Interviewer: The target is allophycocyanin subunit beta-18 from Pyropia yezoensis: MQDAITAILNRYDLTGRYLDKTAVGQLESFFSSGLDRIKIAEIINDQATNILKEAAAQLYEEQPELLRPGGNSYTTRRYAACLRDIEYYLRYASYALVSGSTNILDQRVLNGLKDTYNSLSVPVAPTVRSIQLLQEIIEEELDLQSIKRTDIIQEPFQHLINALSEQDL

The starting binder is a nanobody: QVQLVESGGALVQPGGSLRLSCAASGFISILRGMRWYRQAPGKEREWVAGISRVFNYTSYEDSVKGRFTISRDDARNTVYLQMNSLKPEDTAVYYCAKLERRGGGESETYWGQGTQVTVSS

Where do they meet?

Designer: On a helical, largely acidic surface. Numbering each chain sequentially, the binder's CDR1 reaches target Glu54, Glu61 and Glu140, CDR2 covers target Ile43, Ile51 and Leu144, and CDR3 lies by target Glu139 and Asp143. All structures and binding outcomes here are computed predictions, not measurements.

Interviewer: What does R32N do in CDR1?

Designer: It is expected to hurt badly. Binder Arg32 forms salt bridges with target Glu54, Glu136 and Glu140, hydrogen-bonds to Gln58 and rests against Ile137. Short, neutral asparagine probably cannot replace that network, and the candidate has no reliable placement.

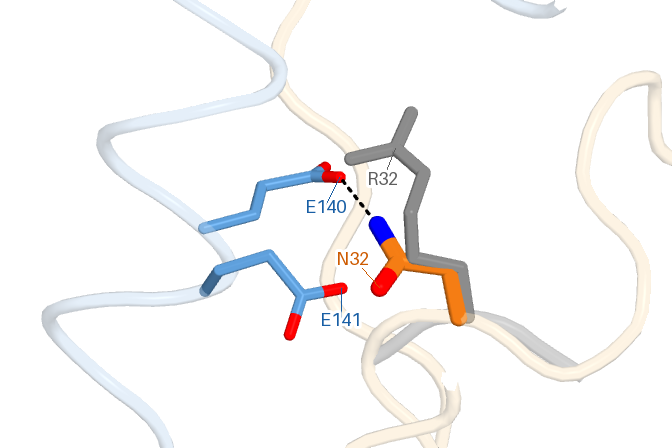
R32N near target Glu140 and Glu141 (blue), with the old binder overlaid on the new pose, the old side chain gray and the new orange. These views use one predicted model apiece and draw its polar contacts as dashes; only those that persist from model to model count as bonds in the text.

Interviewer: And I28Y, in the same loop?

Designer: This mutation is expected to help, so the candidate becomes the parent, the design that subsequent mutations build on. Isoleucine touches target Glu61 and Glu62. Tyrosine keeps both and adds Gln58, suggesting that its broad ring covers more of the helix.

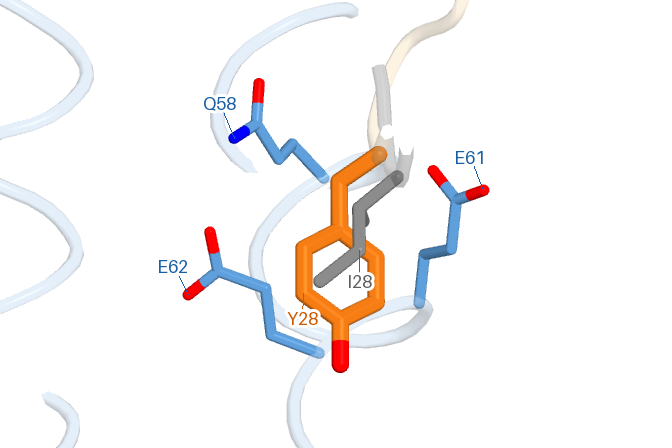
I28Y with target Gln58, Glu61 and Glu62.

Interviewer: How about R32Y?

Designer: It is expected to hurt severely, and the parent stays. Arginine's salt bridges give way to an uncertain pose. Tyrosine offers bulk and a hydroxyl, but these apparently cannot substitute for a positive charge among glutamates.

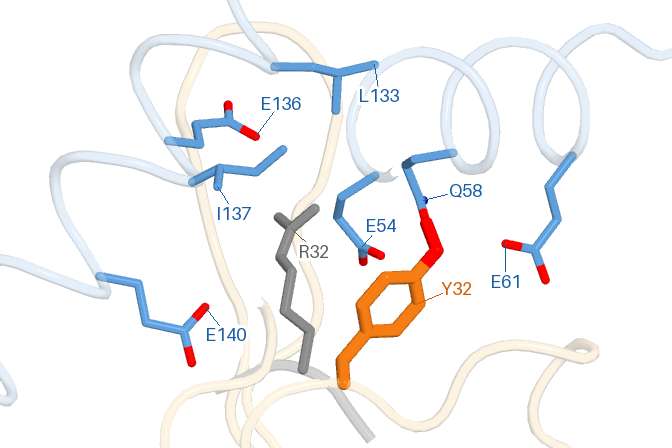
R32Y amid target residues including Glu54, Gln58, Glu136 and Glu140.

Interviewer: What happens with Y28R?

Designer: Arginine here is expected to hurt, so tyrosine remains. Of the ring's contacts with target Gln58, Glu61 and Glu62, only Glu62 survives, and binder Ser29 also leaves Gln58. Despite the acidic neighbors, coverage seems to matter more than charge.

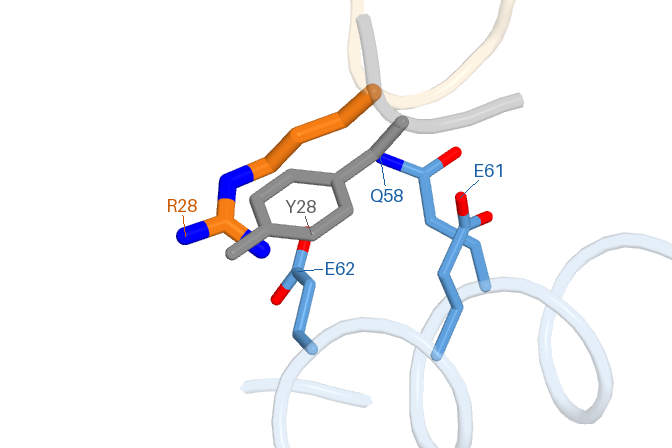
Y28R beside target Gln58, Glu61 and Glu62.

Interviewer: And V54A, in CDR2?

Designer: That is expected to hurt slightly and is dropped. Valine nestles against target Asn50, Ile51, Glu54 and Ile137. Alanine keeps Glu54 and makes a backbone hydrogen bond to Asn50, but loses both isoleucines. Reduced hydrophobic contact may explain the cost, though CDR1 contacts shift too.

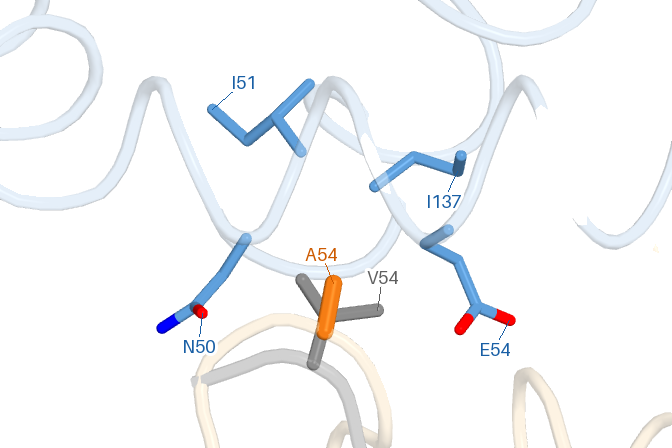
V54A with target Asn50, Ile51, Glu54 and Ile137.

Interviewer: What about G33N, in CDR1?

Designer: It is expected to make little difference, so glycine stays. Glycine only grazes target Glu140, whereas asparagine leans on it and hydrogen-bonds to its backbone. Other contacts come and go, without clearly explaining why the added bond brings no benefit.

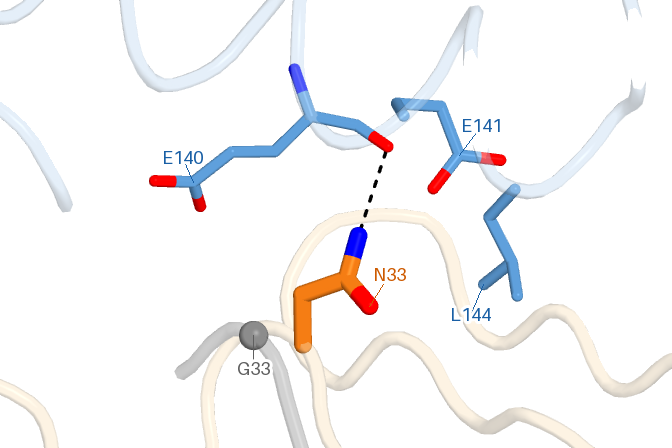
G33N near target Glu140, Glu141 and Leu144.

Interviewer: How does R53K fare in CDR2?

Designer: Lysine is expected to help, and it joins Tyr28 in the parent. It preserves arginine's salt bridge to target Glu54 and also lies against that residue. Binder Val54 and Arg101 gain backbone hydrogen bonds to target Asn50 and Glu140, respectively. Perhaps the smaller charged group lets the loops settle better.

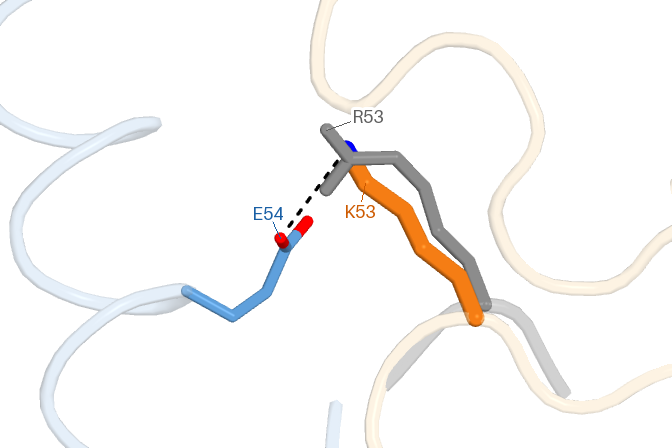
R53K beside target Glu54.

Interviewer: And R32S?

Designer: Serine is expected to hurt greatly and is discarded. In the parent, arginine bridges target Glu54 and Glu140; with serine, no dependable pose emerges. As with asparagine and tyrosine, losing a long, positive side chain is the likely cause.

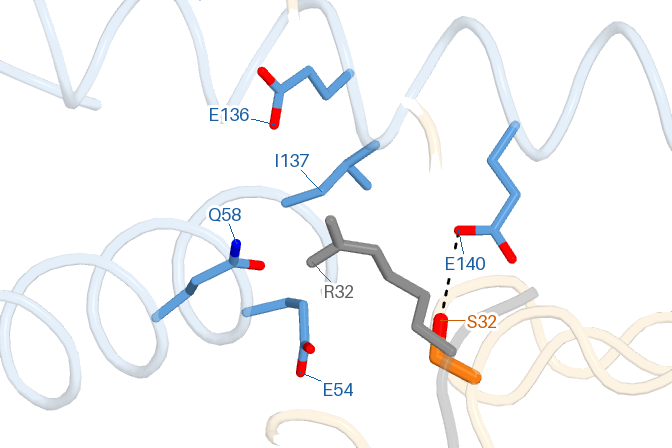
R32S with target Glu54, Gln58, Glu136, Ile137 and Glu140.

Interviewer: What does F27I do in CDR1?

Designer: It is expected to hurt, so phenylalanine is retained. The ring merely brushes target Glu61, and isoleucine makes no lasting contact. That explains little, but binder Arg35 also loses its salt bridge to target Asp143, so the ring may support the binder's local shape.

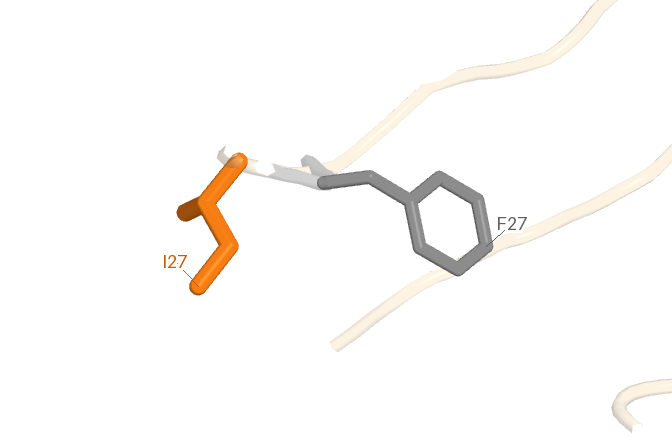
F27I, with no target residue close enough to draw.

Interviewer: What about V54Q?

Designer: This one is expected to hurt, leaving valine in place. Glutamine keeps the backbone bond to target Asn50 and still touches Glu54 and Ile137, but no longer packs against Asn50 or Ile51. Binder Arg32 also trades its salt bridge with target Glu54 for one with Glu136. A longer, polar side chain probably fits this partly hydrophobic spot poorly.

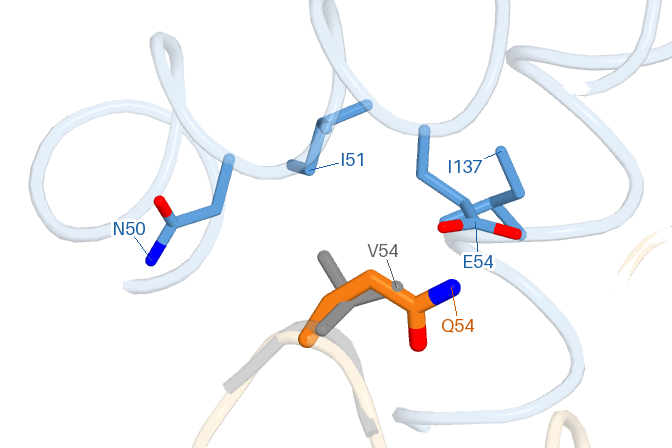
V54Q among target Asn50, Ile51, Glu54 and Ile137.

Interviewer: And R101F, in CDR3?

Designer: Phenylalanine is expected to help, and this candidate becomes the parent. Arginine's salt bridge to target Glu139 disappears, but the ring keeps contact with Glu136, Glu139 and Glu140 and adds Asp143. Acidic side chains have methylene groups that a ring can rest on. Binder Gly33 and Gly104 also gain backbone hydrogen bonds to target Glu140 and Glu139, respectively, so improved fit plausibly outweighs the lost charge.

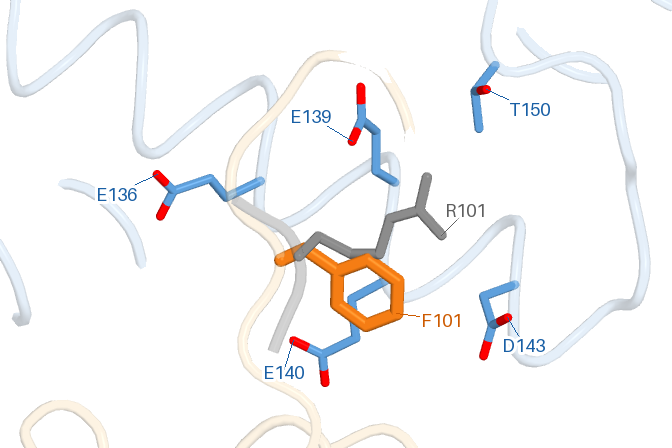
R101F with target Glu136, Glu139, Glu140, Asp143 and Thr150.

Interviewer: How does G104E fare, further along that loop?

Designer: It is expected to hurt a little and is not kept. Glycine's backbone bond to target Glu139 is replaced by one to Gln154, plus contact with Gln158. Meanwhile, binder Val54 loses target Ile137 and binder Phe55 loses target Ile51. The new contacts apparently fall just short of compensating.

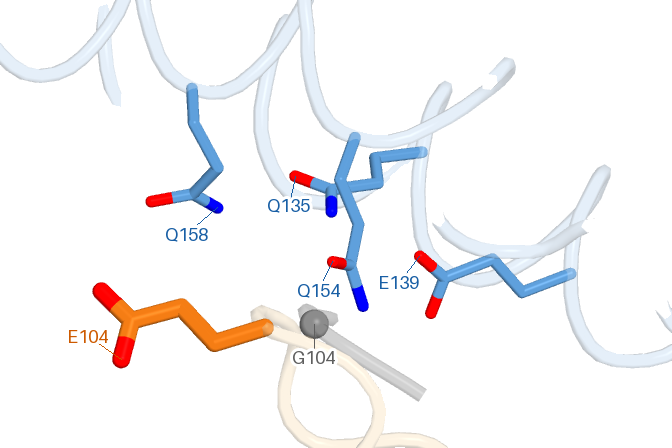
G104E near target Gln135, Glu139, Gln154 and Gln158.

Interviewer: What about L99H, also in CDR3?

Designer: Essentially no change is expected, and leucine stays. Either side chain only skims target Asp143, which probably leaves little to gain or lose.

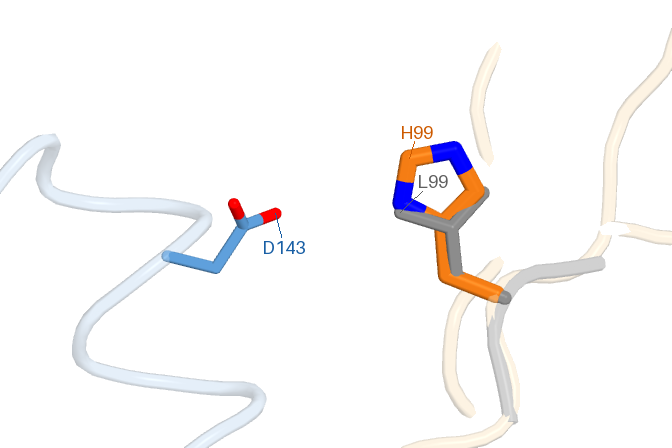
L99H beside target Asp143.

Interviewer: And G105E?

Designer: That mutation is expected to hurt, so the parent stands. This CDR3 glycine hydrogen-bonds through its backbone to target Glu139, while glutamate finds no stable partner. Binder Val54 also loses target Ile137, and binder Phe55 loses target Ile43 and Ile51. Charge repulsion or reduced loop flexibility could be shifting the binder.

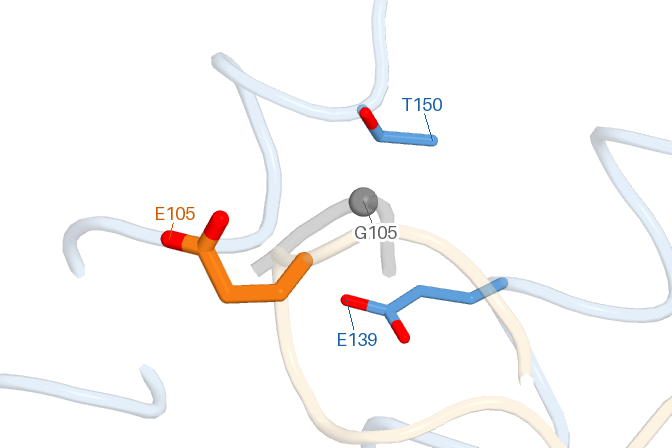
G105E with target Glu139 and Thr150.

Interviewer: Which design comes out best overall?

Designer: I28Y/R53K/R101F, predicted to be far better than the start, with a confidently modeled interface: QVQLVESGGALVQPGGSLRLSCAASGFYSILRGMRWYRQAPGKEREWVAGISKVFNYTSYEDSVKGRFTISRDDARNTVYLQMNSLKPEDTAVYYCAKLEFRGGGESETYWGQGTQVTVSS

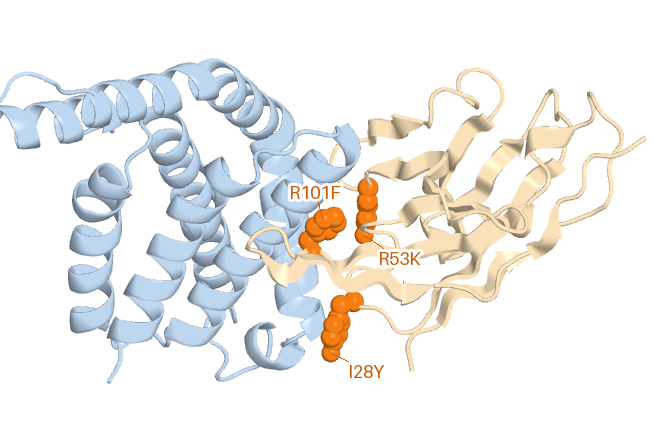
The final complex, target pale blue and binder pale orange, with the I28Y/R53K/R101F side chains as orange spheres.

Interviewer: So what does this target want from a binder?

Designer: The predictions favor positive charge in particular places: above all binder Arg32, between target Glu54 and Glu140, and also binder Lys53 beside Glu54. At binder positions 28 and 101, they prefer aromatic rings to arginine despite the acidic surroundings.

They also favor compact, hydrophobic Val54 against target Ile51 and Ile137. Binder Phe55 and Tyr57 extend the packing, while Arg35 and Ser52 add polar contacts, though no candidate tests those positions. The changes to avoid in the binder are replacing Arg32 with a neutral residue, shrinking Val54 or making it polar, swapping Phe27 for isoleucine, and putting glutamate in place of Gly104 or Gly105.